# Minibinder substitutions against alkylmercury lyase

The target was alkylmercury lyase from bacteria.

Target sequence: MDAEQERIALDKVVRHHVYDYVMREGLPPTIAESSSALSRSSDEVRVSFQRLADQHILVLQKGSGEILMANPFSAVPTPFLVEAGDRSYYGNCIWDAMGIPAMLKQDAIIEASCGCCSTAMNLKITNGSLEEAHGLAHFAIPAAHWWDDIVFN

Starting binder: SEEELEENIEEYLKYQKIFEENYDEPITIILPSSKGKDGKYGVEAIFNTAEEYAINLKDYKLPPEGKVILYKPP

Structure prediction before any mutation:
């Protein structure tokens, strides 16, 4: 297996570890936790995280290189809380928040608010349907440009 | 399951990339009930909702209560 195939294989393992960890713990793993869990050096993990970030899978904190977001899950609390089963998750935006139950294949309540009037706006997903969706999701930045100005929004 | 997790991750990333490549203008999505082509909520359903209900905001009258969920990029 050549070096490029080895990097691709490592990145798939790292990606799986990250998402499995988020789903179990509610937060992404650190570099140190990933290094230990995968029996890989911290440098290998750090470079793998960066390659995954280049693919728009992860968003990393400047300096430390730790995960800020594992798309669609946020590493920090946000205004977009997703309650699914016995666990809570956060999305950076309504798109991410809707992606969480879609990836989990679970019923969920997404707690958001109106950007105009701050009135609570909850989305409910039950038995594979988005129910009682009353509102708009407006994307002022075109999706083609979401990553051009990424500064950990 | 572990196999299902990998499939779900790949599906999400595939549709996210397609969405990023096809939407070069601001859009507004009316938030209706949605399902994918197999009748289930999932990553495909999110993308079908975006494709079916995308509107230019200037052409849409806001709900009487002014309820708008604004997206801020990551």
């Amino acid at each position: 297996m050549d070096a490029e195939q080895e990097r691709i294989a490592l990145d798939k393992v790292v990606r799986h570890h990250v998402y499995d960890y988020v789903m179990r713990e509610g937060l992404p793993p650190t570099i140190a936790e990933s290094s230990s869990a995968l029996s890989r050096s911290s440098d290998e993990v750090r470079v793998s995280f960066q390659r995954l970030a280049d693919q728009h899978i992860l968003v990393l904190q400047k300096g430390s290189g730790e995960i800020l977001m594992a798309n669609p899950f946020s590493a920090v609390p946000t205004p977009f809380l997703v309650e699914a089963g016995d666990r809570s998750y956060y999305g950076n935006c309504i798109w991410d928040a809707m992606g969480i139950p879609a990836m989990l294949k679970q019923d969920a309540i997404i707690e958001a608010s109106c950007g105009c009037c701050s009135t609570a706006m909850n989305l409910k997903i039950t038995n594979g349907s988005l129910e009682e969706a009353h509102g708009l999701a407006h994307f002022a930045i075109p999706a083609a440009h979401w990553w051009d100005d990424i500064v950990f929004n | 399951s572990e196999e299902e997790l990998e499939e779900n991750i790949e599906e999400y990333l595939k549709y996210q990339k397609i969405f990023e490549e096809n939407y070069d203008e601001p859009i507004t999505i009316i938030l209706p009930s949605s399902k994918g082509k197999d009748g289930k909520y999932g990553v495909e359903a999110i993308f079908n909702t975006a494709e079916e209900y995308a509107i230019n905001l200037k052409d849409y009258k806001l709900p009487p209560e002014g309820k708008v969920i604004l997206y801020k990029p990551p």

All structures and binding effects described here were computed, and none was measured.

## Helix 1 and the loop that follows it

From what the model said, E25D in the binder likely had no effect on binding. Both acids only grazed target P142, so the shorter side chain presumably had little to lose. Binder P26 slipped off target A140, and the starting design remained the incumbent, the best design so far.

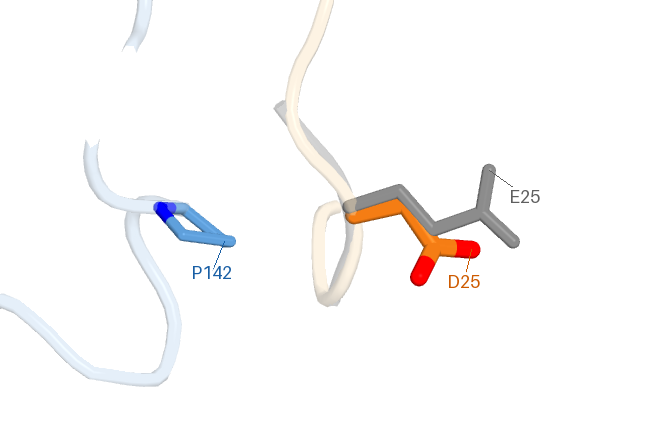
E25D near target P142, with the old side chain gray, the new one orange and target residues blue, as in all the close-ups. Only one of the repeated predictions is pictured each time, with dashes for its possible hydrogen bonds; the discussion ignores those that don't recur across predictions.

In silico, the affinity of the I9Y, F19L, G42I mutant declined relative to the incumbent. Binder I9 had rested against target R15 and Y19, binder F19 against target W95, A143 and W146, and binder G42 had just reached target A102. The mutant could not be placed reliably. Crowding at position 9 or loss of the ring at 19 may have mattered, but neither was tested alone.

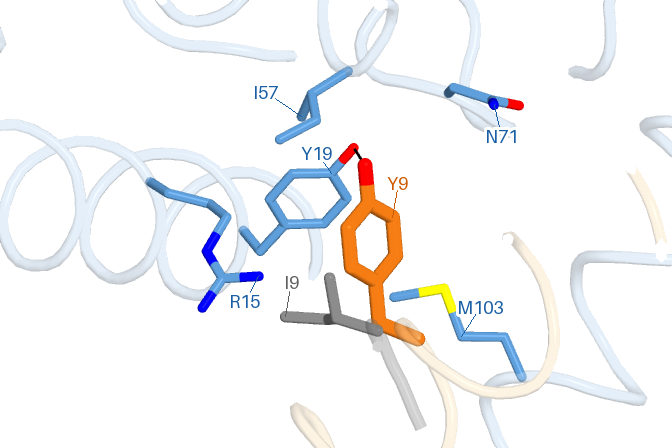
I9Y with target R15, Y19, I57, N71 and M103.

Together, E2H, E6Y and F47A produced looser predicted binding than the incumbent. Binder E6 had formed a salt bridge with target R15 and a hydrogen bond with H16, while binder E2 lay against that histidine and F47 against target W95. The new arrangement was uncertain, though tyrosine could not have replaced the charge, nor alanine the aromatic surface.

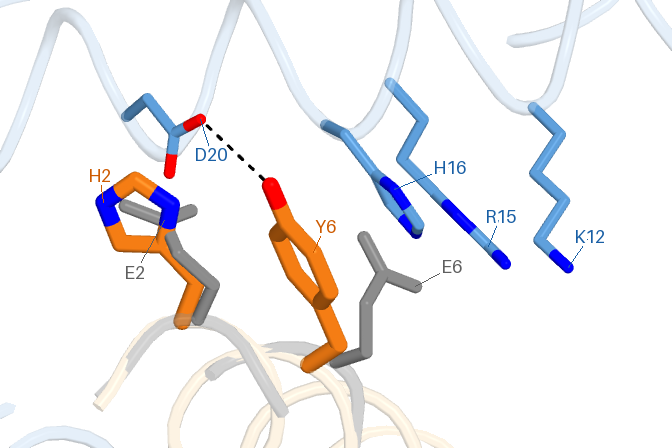
E6Y and E2H with target K12, R15, H16 and D20.

Introducing A45I and P73E gave a large decline in predicted binding. Neither binder A45, in helix 2, nor P73, near the C terminus, had touched the target consistently, and the mutant had no dependable pose. The contacts did not explain the loss.

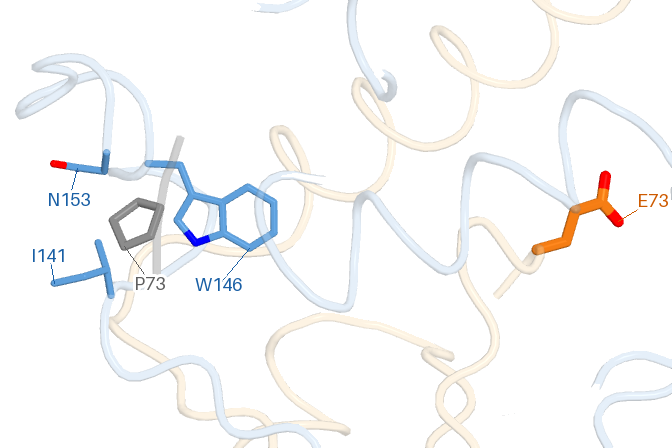
P73E, laid onto the incumbent's pose, with target I141, W146 and N153.

With E6L alone, the model showed looser binding. It could not settle on a placement, but leucine can supply neither the salt bridge to target R15 nor the hydrogen bond to H16. This suggested that binder position 6 needed its carboxylate, which may also partly explain the mutant containing E6Y.

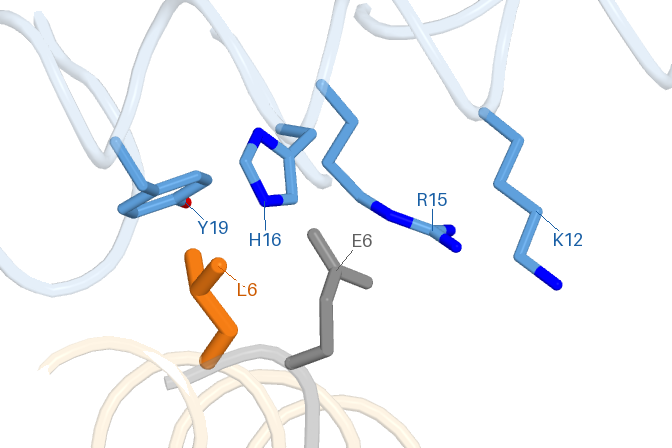
E6L with target K12, R15, H16 and Y19.

By the model's account, E2L likely left binding unchanged. Leucine lay against target H16 as glutamate had, so charge seemed dispensable this near the tip of helix 1. Binder Q16 lost its hydrogen bond to target W95, and binder P26 its contact with A140. The substitution was not kept.

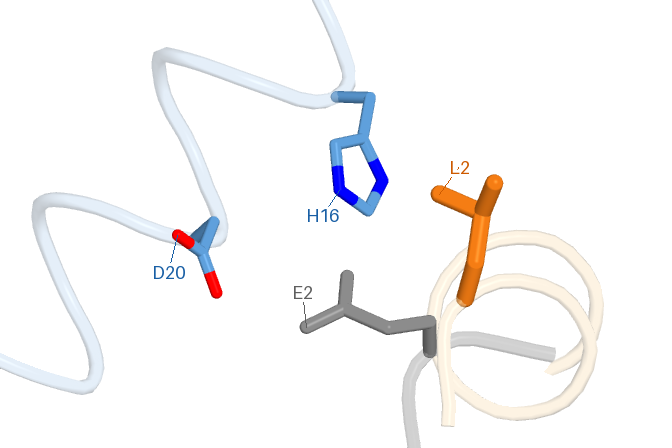
E2L with target H16 and D20.

The computed affinity of the E10R, E20M, T28W mutant fell below the incumbent's. Binder E10 had formed a salt bridge with target R15, binder E20 had hydrogen-bonded to target H56 and W147, and binder T28, in strand 1, to target H138. No trustworthy pose emerged. Charge repulsion at 10, lost polar bonds at 20 and excess bulk at 28 were all plausible causes.

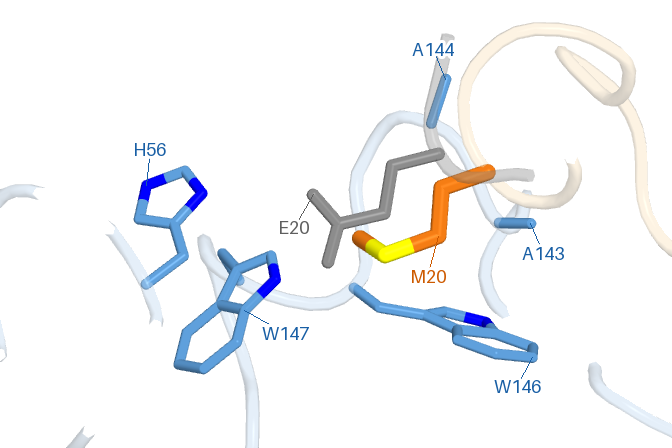
E20M with target H56, A143, A144, W146 and W147.

## The loops facing target A133 and L136

Compared with the incumbent, Y60N in the binder produced looser modelled binding. The tyrosine had leaned on target L136, and the asparagine mutant's position was unresolved. A small polar amide would probably cover that leucine less well than an aromatic ring.

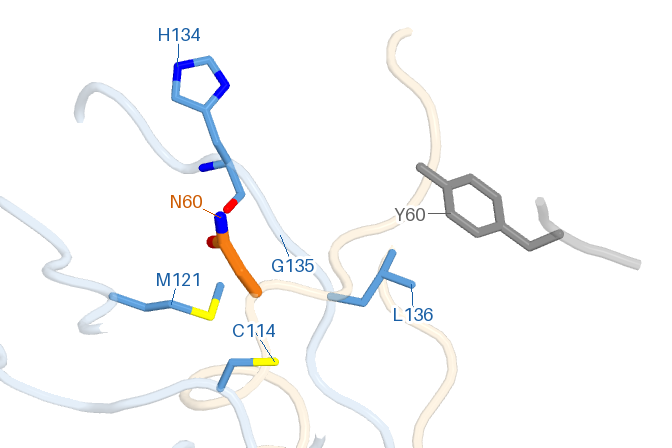
Y60N, laid onto the incumbent's pose, with target C114, M121, H134, G135 and L136.

Introducing P32L brought a steep drop in predicted binding. Binder P32 had only brushed target L130 and A133, too little to explain the effect, and the mutant could not be positioned with confidence. Proline's rigidity may have shaped the loop after strand 1, where binder L31 made a backbone hydrogen bond with target G135.

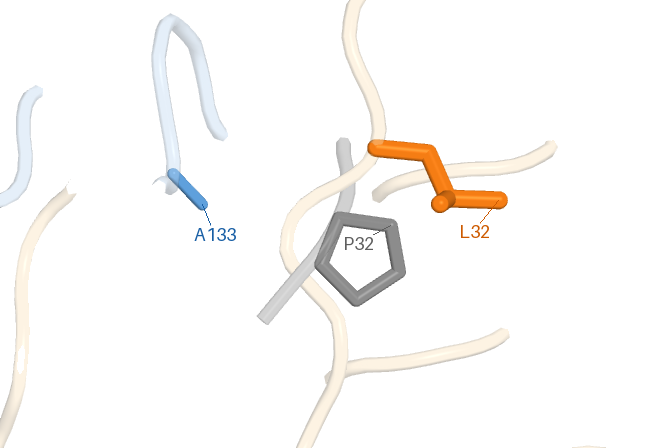
P32L, laid onto the incumbent's pose, with target A133.

## Helix 2 and the strands

When S1G and I46L were introduced, the model showed tighter binding, and this mutant became the incumbent. Binder position 1 made no lasting target contact in either form. In helix 2, L46 kept the isoleucine's contacts with target W95 and M98 but no longer reached A102. Leucine generally suits a helix better than isoleucine, but the contacts did not explain the gain, and neither substitution was isolated.

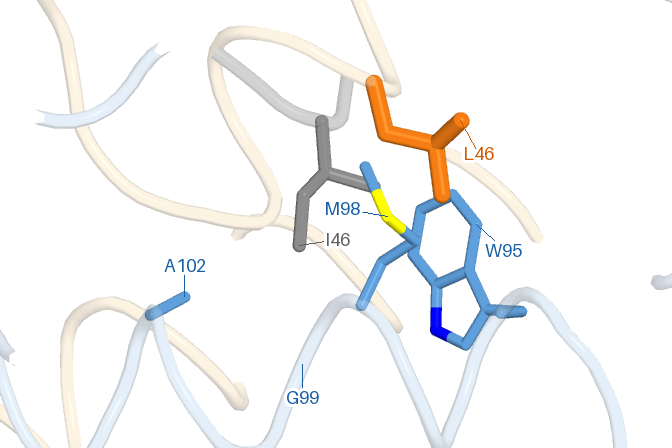
I46L with target W95, M98, G99 and A102.

According to the model, I29M likely enhanced binding, and it was carried forward. Like isoleucine, methionine in strand 1 made a backbone hydrogen bond with target A137 and lay against F139. The differences were elsewhere: binder E20 gained a hydrogen bond to target H56, binder Y41 reached S129 and binder V68 reached I94, while binder F19 and L31 left target W95 and L136, respectively. The flexible, unbranched side chain may have let the surrounding interface settle.

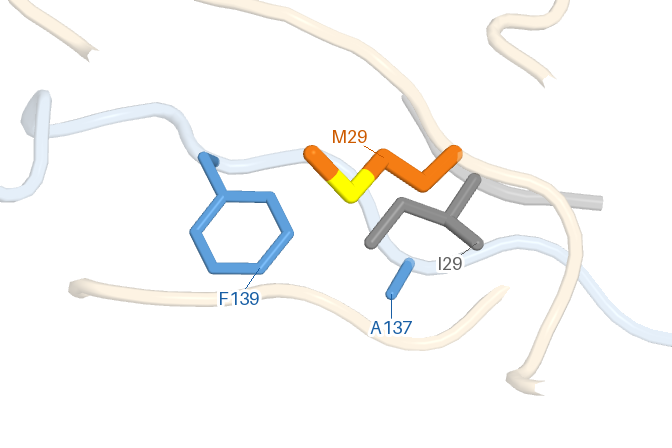
I29M with target A137 and F139.

In silico, the Y71K mutant's affinity fell far below the incumbent's. Binder Y71, in strand 2, had sat against target C116 and H138 and paired its backbone with L136. The lysine touched target C93 instead, and the binder shifted. Despite some new contacts, including binder F19 and F47 with target W95, the salt bridge from binder K67 to target D96 was lost. The tyrosine seemed to help hold this strand in place.

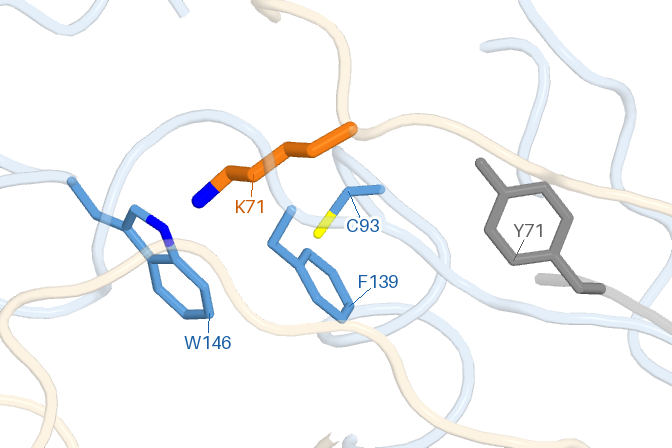
Y71K, with the old binder laid onto the new pose, beside target C93, F139 and W146.

The combination of P26N, I27K and S34I produced much tighter predicted binding than the incumbent, and replaced it. Binder N26 kept the proline's contact with target P142 and added hydrogen bonds to the backbone of F139 and A140. Binder K27 retained backbone pairing with F139, though it lost the isoleucine's nonpolar contact there and a hydrogen bond to H138. Where binder S34 had scarcely reached target L130, isoleucine nestled against both L130 and W95. The new hydrogen bonds and hydrophobic cover could each have helped, but their shares were unknown.

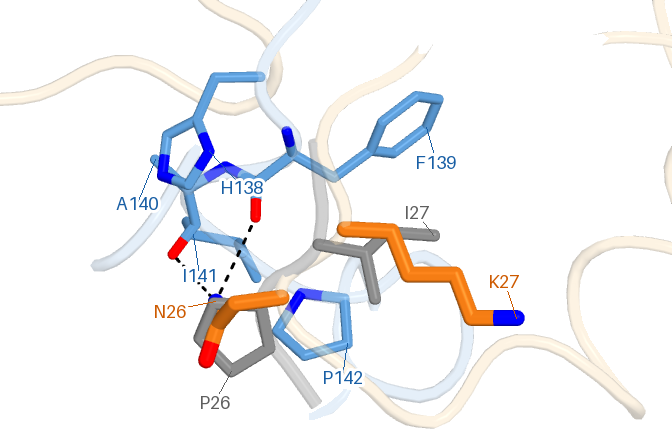
P26N and I27K with target H138, F139, A140, I141 and P142.

## Contacts along the helices and the C-terminal strand

Introducing E6W, V43L and K72W gave a marked decline in predicted binding. Binder W6 spread over target R15, H16 and Y19 but gave up the salt bridge, and binder E2 ended up near the like-charged target D20. Binder L43 added target M103 to the valine's contact with A102. Binder W72 kept the lysine's contacts with target C114 and M121 but lost C117 and T119. The result fitted the earlier losses at E6, although the other substitutions could have contributed.

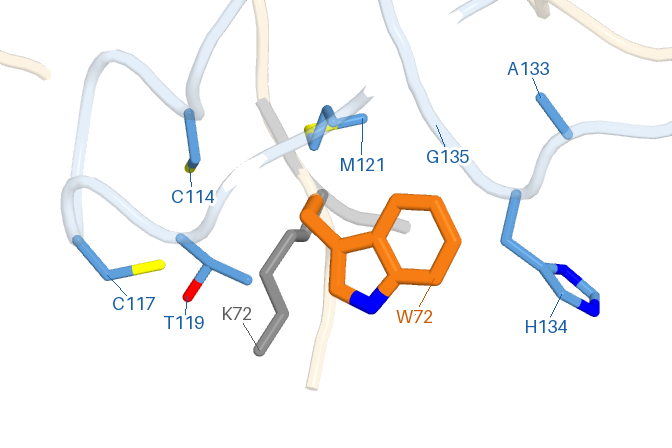
K72W with target C114, C117, T119, M121, A133, H134 and G135.

With N8Y, I34W and Y71M, the model showed far looser binding. Binder Y8 reached target L104 but lost the asparagine's hydrogen bond to the M103 backbone. Binder W34 made no stable contact, abandoning target W95 and L130. Binder M71 preserved the tyrosine's contacts with target C116 and H138 and its backbone pairing with L136. The contacts thus pointed more toward positions 8 and 34, without clearing 71.

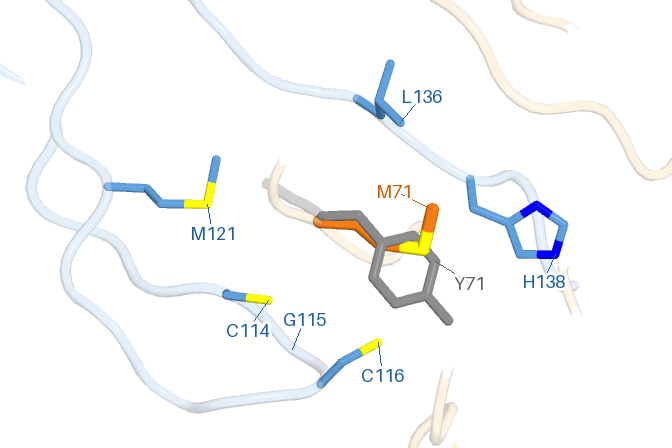
Y71M with target C114, G115, C116, M121, L136 and H138.

From what the model said, E20I with M29I likely diminished binding greatly. Binder I20 kept its backbone hydrogen bond with target A144 and still touched W147, but lost the glutamate's hydrogen bonds to H56 and W147. Binder I29 matched the methionine's contacts with target W95, A137 and F139. Both may have hurt, since a polar partner was gone and a previously favorable substitution had been reversed.

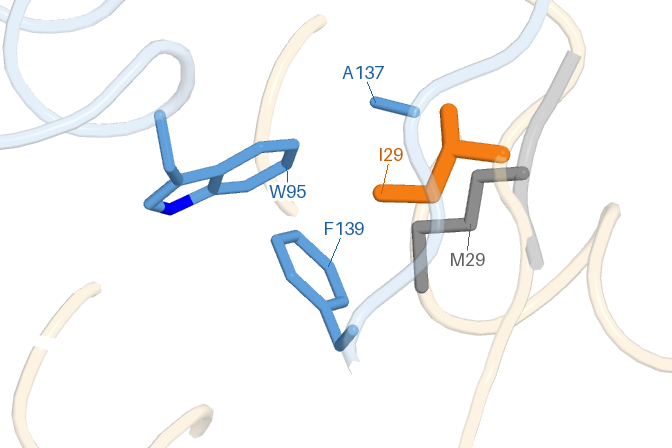
M29I with target W95, A137 and F139.

## What the target wants from a binder

The best design carried S1G, P26N, I27K, I29M, S34I and I46L. It had a confidently modelled interface and was predicted to bind far better than the start.

Final binder: GEEELEENIEEYLKYQKIFEENYDENKTMILPSIKGKDGKYGVEALFNTAEEYAINLKDYKLPPEGKVILYKPP

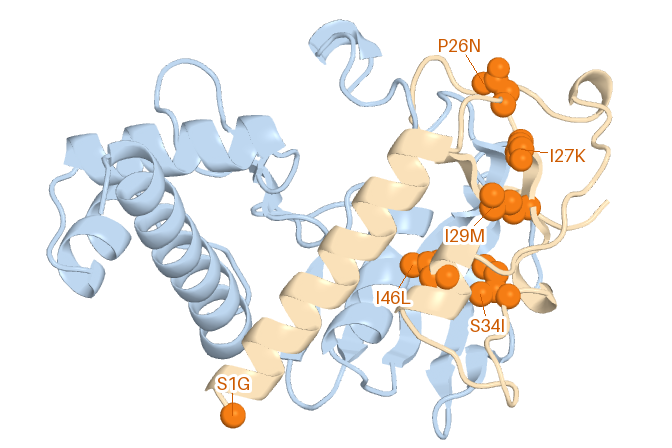
The final complex, with the target pale blue, the binder pale orange and side chains that differ from the start as orange spheres.

The predictions favored a binder whose strands paired with the target backbone from G135 to I141, through binder residues 27, 29, 31, 67, 69 and 71. Nonpolar side chains at binder F19, M29, I34, L46 and V68 surrounded target W95. Methionine was preferred to isoleucine at 29, whereas I34 and L46 were supported only as parts of combined changes.

Polar target groups appeared to want matching partners. The clearest case was an acid at binder position 6 facing target R15. Evidence from combined substitutions also favored an acid at 10 for R15, glutamate at 20 for target H56 and W147, and asparagines at 8 and 26 for the target backbone.

The predictions argued for keeping binder P32 and the tyrosines at 60 and 71, and against trading hydrogen bonds or salt bridges for hydrophobic bulk. Every mutant that introduced tryptophan fared worse, though always alongside other changes. Binder positions 2 and 25 tolerated leucine and aspartate, respectively, but a lack of contacts did not guarantee tolerance, as A45I with P73E showed.